Designing a minibinder for NrdI

The target is protein NrdI from Deinococcus radiodurans.

Target sequence: MLRLVYDSLTGNVRHFAETLAAELHVSPMRVQDPAPTDAYLLLTYTFGSGEVPASTRRLLTTHGHLLRGVVASGSYHWGHNFARAADVIAAEYRVPVVAKLNKGGTAADRAAVRRWLLHYAESAPPFPTSCTGEPTPWNAG

Starting binder sequence: QSFSPLEALLPDSEQREFRSLMRRYRRGRASRAAVERMRERLRREMVADGGLSEAEFRRLFREGEEAAA

All structures and binding changes described here are computed predictions, not experimental observations.

1. Problem: If we change the binder's Pro11 to Asp, do we lose predicted affinity? Solution: Yes, predicted affinity falls sharply. In the parent, this loop proline rests against target Thr10 and Asn12, whereas the variant cannot be placed reliably on the target. With no new contacts to inspect, we can only suspect that a negative charge is unwelcome here.

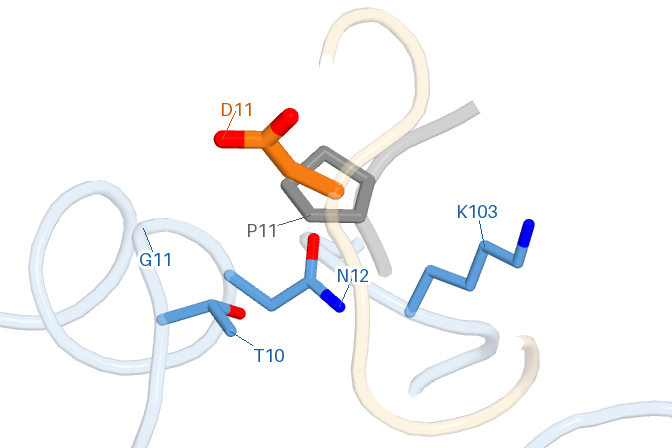
Binder Pro11 to Asp near target Thr10, Gly11, Asn12 and Lys103, with the old side chain gray, the new one orange and target residues blue. The close-ups each come from a single predicted structure, whose polar contacts are dashed; some don't hold up in repeat predictions, and the text doesn't count them.

2. Problem: Would Asp49 to Thr, in helix 3, make the binder better? Solution: Probably not; it looks worse, though with some doubt. Asp49 only grazes target Arg30 and Gln32. The threonine makes a backbone hydrogen bond to Gln32, but binder Leu9 loses its packing against target Tyr45 and Phe47, which may cost more than the bond returns.

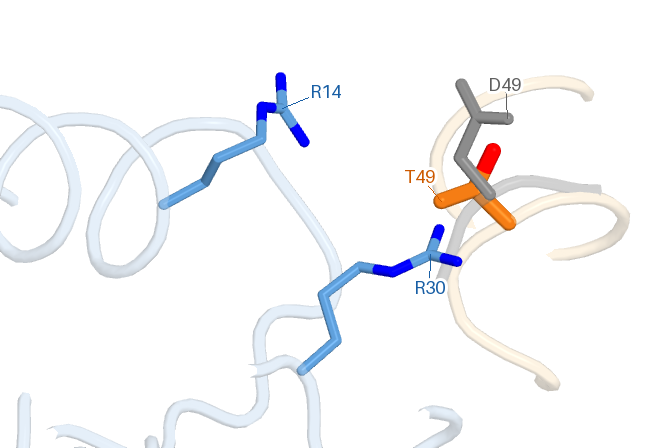
Binder Asp49 to Thr, with target Arg14 and Arg30.

3. Problem: What does Ala8 to Gln, in the binder's helix 1, do to predicted affinity? Solution: It lowers it. The alanine sits against target Trp78. Glutamine keeps that contact, reaches target Gly74 and Ser75, and hydrogen bonds to Trp78 and the backbone of Thr46 and Gly48. Meanwhile, binder Leu52 leaves target Phe47. The longer side chain may be hard to accommodate despite its extra bonds.

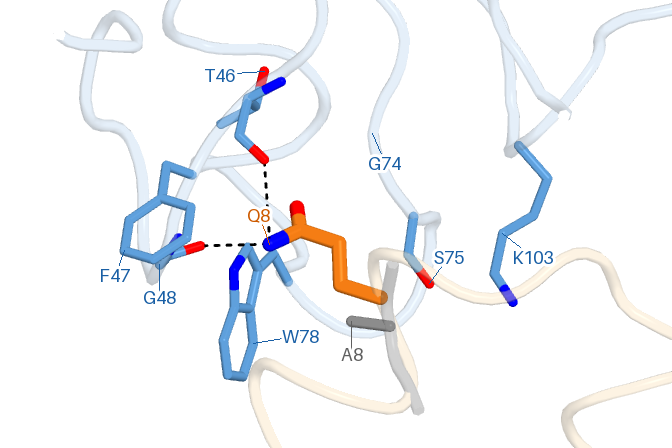
Binder Ala8 to Gln among target residues including Thr46, Gly48, Gly74, Ser75 and Trp78.

4. Problem: Does changing binder Ala8 to Asp make the modelled association less stable? Solution: No, predicted stability is about the same. Aspartate touches and hydrogen bonds to target Ser75 and Trp78. Elsewhere, binder Gln1 bonds to target His77, binder Glu56 and Leu60 replace Leu52 against target Phe47, and binder Met46 leaves target Thr10. The gains and losses seem to cancel, and Ala8 stays.

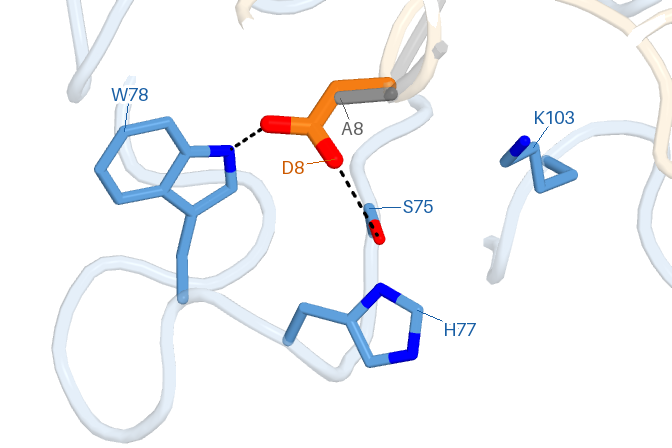
Binder Ala8 to Asp, with target Ser75, His77, Trp78 and Lys103.

5. Problem: If we change binder Asp49 to Ala, do we lose predicted affinity? Solution: No, it is roughly kept. Aspartate's faint contacts with target Arg30 and Gln32 become a faint contact with Gln32 alone, suggesting that the carboxylate contributes little in this parent. The substitution is not carried forward.

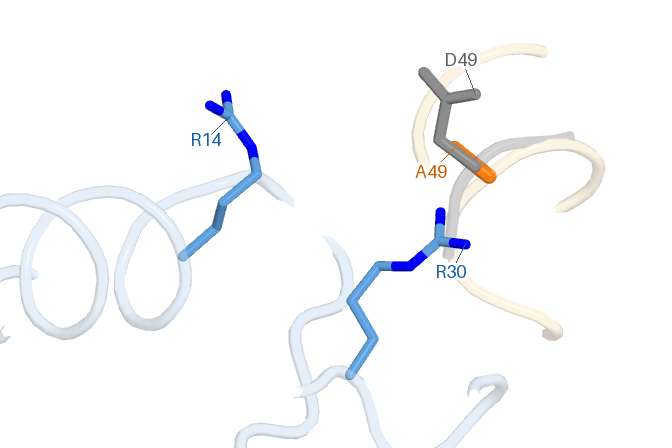
Binder Asp49 to Ala, with target Arg14 and Arg30.

6. Problem: Would Pro11 to Asn make the binder better? Solution: It looks unchanged, so Pro11 stays. Asparagine trades proline's packing against target Thr10 and Asn12 for a hydrogen bond to the Thr10 backbone. Binder Gly50 gains a backbone bond to target Gln32, while binder Leu9 loses its bond to target Asn12 and binder Asp12 its salt bridge to target Lys103. Since asparagine resembles aspartate in size, charge is the likelier reason for the earlier drop at this position.

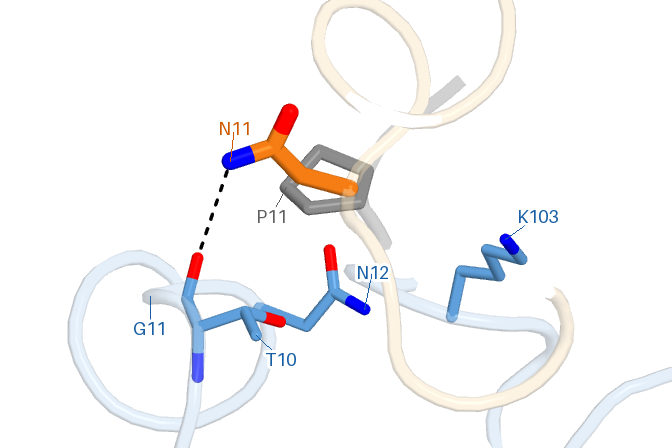
Binder Pro11 to Asn, with target Thr10, Gly11, Asn12 and Lys103.

7. Problem: What does Phe3 to Asn, in the binder's opening loop, do to predicted affinity? Solution: It lowers it greatly. The parent's phenyl ring lies against target His77 and Trp78, and the variant has no dependable binding arrangement. A small polar amide is plausibly a poor replacement for a ring beside these aromatic side chains.

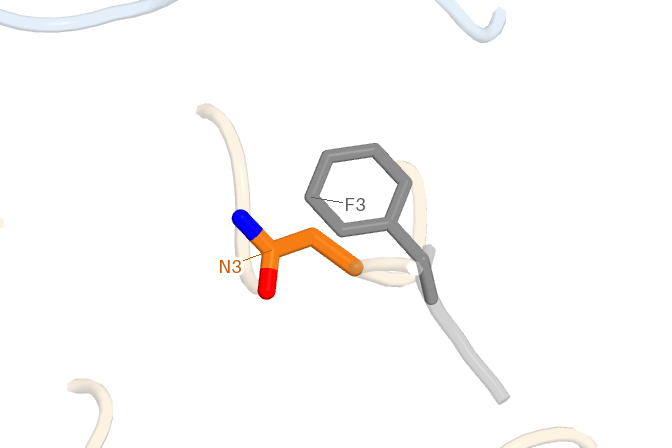
Binder Phe3 to Asn, with the parent overlaid on the variant's pose and no target residue near enough to draw.

8. Problem: Does changing binder Leu52 to Val make the modelled association less stable? Solution: Yes, it is predicted to become less stable. Valine keeps this loop position's contact with target Phe47 and adds target Leu9, while binder Glu56 and Leu60 also reach Phe47. However, the binder's own Leu9 loses target Tyr45. The shorter side chain may shift how the binder sits on this hydrophobic patch.

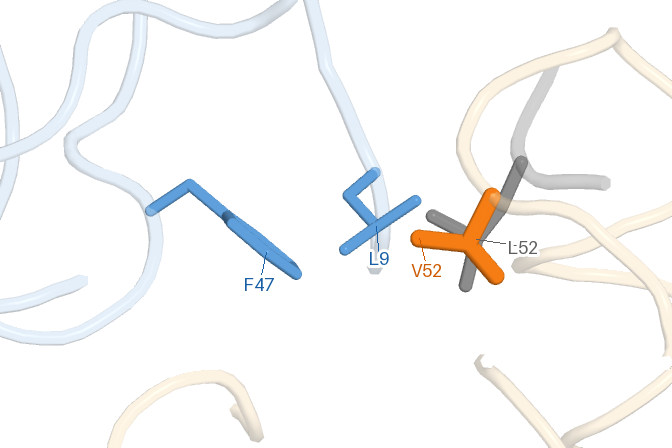
Binder Leu52 to Val, with target Leu9 and Phe47.

9. Problem: If we change Gln15 to Glu in the binder's helix 2, do we lose predicted affinity? Solution: No, we gain it. A hydrogen bond to target Lys103 becomes a salt bridge. Glutamate has nearly the same shape as glutamine, so attraction to the positive lysine is the likely benefit. This variant becomes the parent.

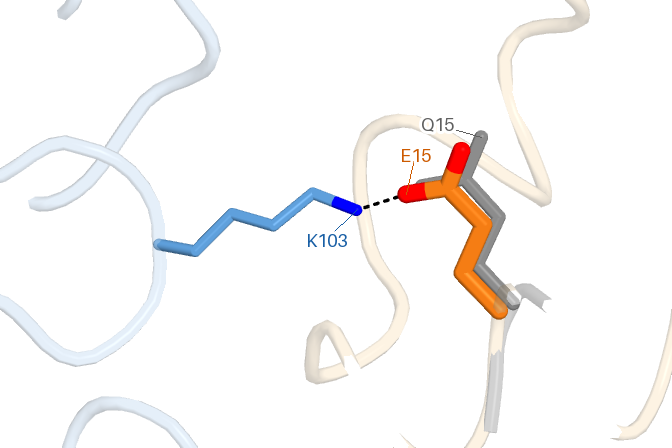
Binder Gln15 to Glu, with target Lys103.

10. Problem: Would Ser2 to Arg together with Pro5 to Gln make the binder better? Solution: Yes, it is predicted to. Loop position 2 has no lasting target contact with either residue. In helix 1, Pro5 only brushes target Trp78, whereas glutamine settles against both Gly48 and Trp78. That fit could help, but neither substitution can be credited alone. Both pass into the new parent.

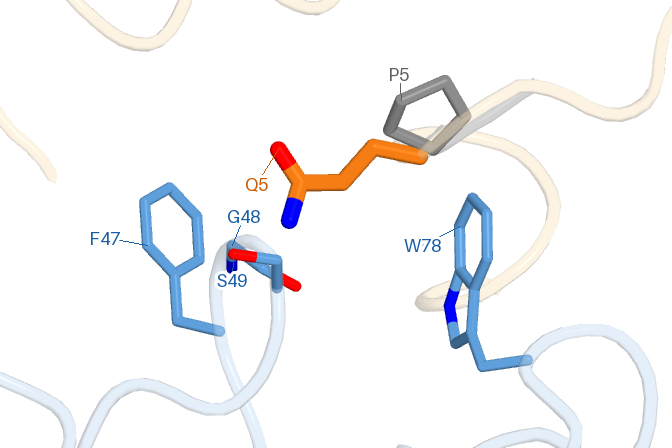
Binder Pro5 to Gln, with target Phe47, Gly48, Ser49 and Trp78.

11. Problem: What does changing binder Gln5 to Ala do to predicted affinity? Solution: It leaves it about unchanged. Alanine loses target Gly48 and only skims Trp78. Binder Leu10 also stops packing against target Thr10, as do binder Glu56 and Leu60 against target Phe47. Glutamine's contacts thus look dispensable, and the preceding gain may come from removing proline or adding Arg2. The parent keeps Gln5.

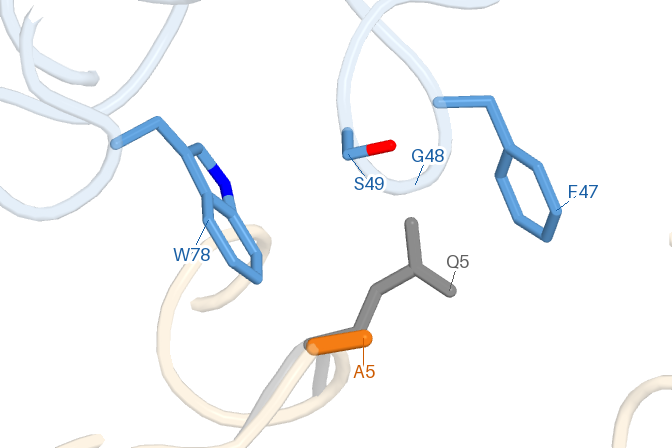
Binder Gln5 to Ala, with target Phe47, Gly48, Ser49 and Trp78.

12. Problem: Does changing binder Phe3 to Asn and Asp12 to Tyr make the modelled association less stable? Solution: Probably yes, though the prediction is uncertain. Asn3 keeps contact with target His77 and adds a hydrogen bond to it. In helix 2, Tyr12 leans on target Lys103 and bonds to Asn102, but the salt bridge is gone. Binder Ala8, Glu45 and Leu52 gain contacts with target Lys103, Thr10 and Leu9, respectively. Losing the Phe3 ring, the Asp12 charge or both may outweigh these additions, and neither substitution is kept.

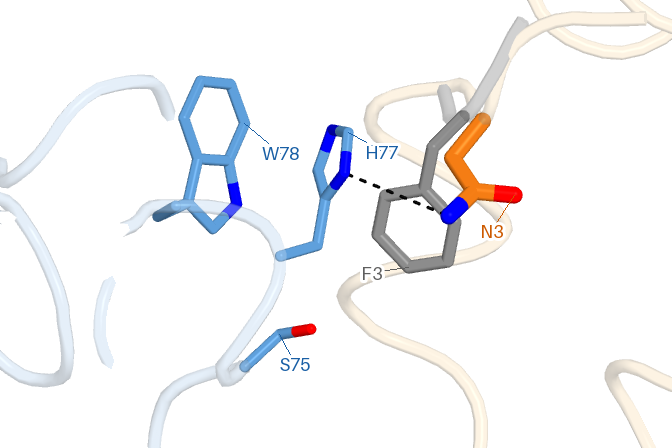
Binder Phe3 to Asn, with target Ser75, His77 and Trp78.

13. Problem: If we change Glu45 to Gln in the binder's helix 3, do we lose predicted affinity? Solution: No, predicted affinity rises. Glutamate hardly reaches target Leu9 and Thr10, while glutamine rests against Thr10 and hydrogen bonds to its backbone. An amide can donate a hydrogen bond where a carboxylate cannot, which may explain the gain even though binder Glu56 leaves target Phe47. This variant becomes the parent.

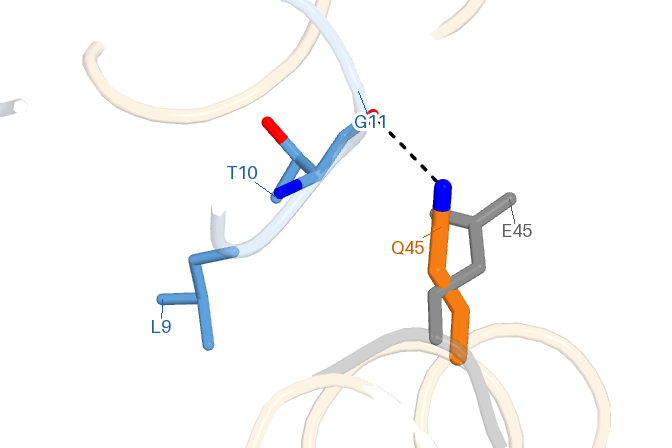
Binder Glu45 to Gln, with target Leu9, Thr10 and Gly11.

14. Problem: Would Ser4 to Met, in the opening loop, make the binder better? Solution: No, it is predicted to be worse. Serine lightly touches target Trp78, and methionine finds no consistent partner. Binder Glu56 regains target Phe47, but binder Leu9 loses target Tyr45. That loss, or an exposed hydrophobic side chain, could account for the decline.

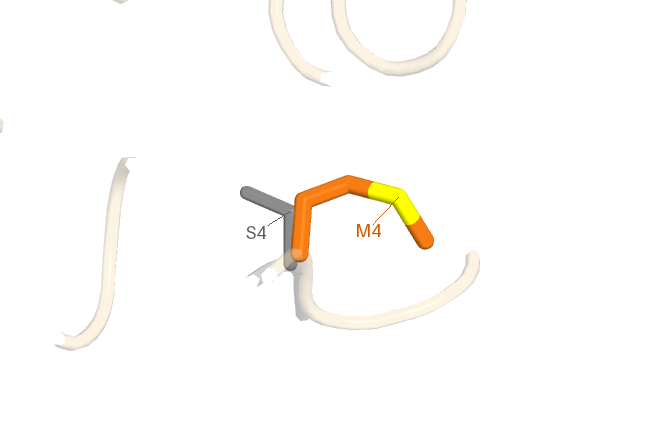
Binder Ser4 to Met, with no target residue near enough to draw.

15. Problem: What do the binder substitutions Gln5 to Asn and Glu15 to Gln together do to predicted affinity? Solution: They leave it about the same. Asn5 still lies against target Gly48 and Trp78, and the salt bridge from position 15 to target Lys103 reverts to a hydrogen bond. Binder Phe3 gains target Ser75 and binder Leu52 gains target Leu9. These contacts may offset the lost charge, but the effects cannot be separated. The parent stays.

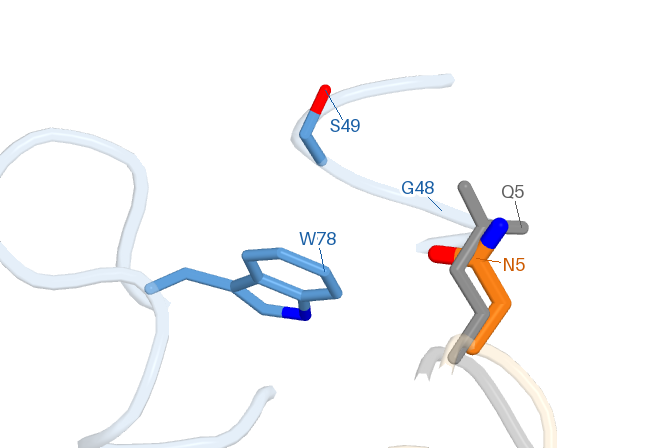
Binder Gln5 to Asn, with target Gly48, Ser49 and Trp78.

The best design is variant 13, which carries Ser2 to Arg, Pro5 to Gln, Gln15 to Glu and Glu45 to Gln. It is predicted to be far better than the starting binder, and its interface is modelled with confidence.

Final binder sequence: QRFSQLEALLPDSEEREFRSLMRRYRRGRASRAAVERMRERLRRQMVADGGLSEAEFRRLFREGEEAAA

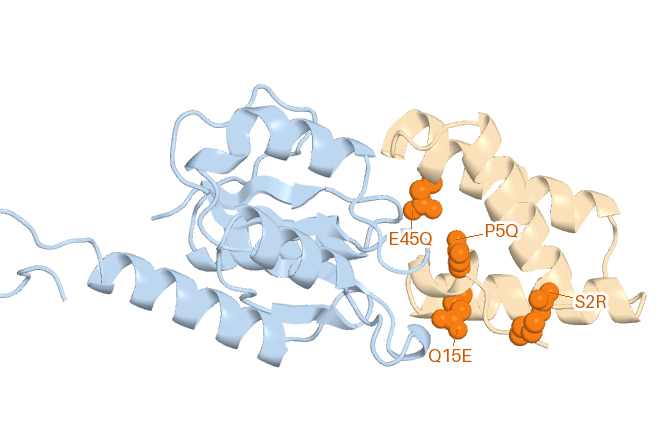
The final complex, with the target pale blue, the binder pale orange and side chains that differ from the start as orange spheres.

The predictions favor a binder that covers NrdI's aromatic residues with nonpolar side chains. Binder Phe3 meets target His77, the small Ala8 meets target Trp78, and Leu52 meets target Phe47. Binder Leu9 lies against target Leu9, Tyr45 and Phe47, and every variant that loses its Tyr45 contact looks worse or probably worse. Binder Pro11 and Met46 add packing around target Thr10.

For polar contacts, they favor acidic residues at binder positions 12 and 15 beside target Lys103, and a neutral amide at 45 beside the target's Thr10 backbone. Backbone hydrogen bonds from binder residues 7, 9 and 10 support this arrangement. Binder position 5 accepts glutamine or alanine, and although Asp49 ends up paired with target Arg30, alanine is tolerated there in the starting design.

The predictions argue against aspartate at binder position 11, asparagine at 3, glutamine at 8, valine at 52, methionine at 4 and, less firmly, threonine at 49. Several of these add contacts while disturbing others, so each new contact is best judged alongside what it displaces.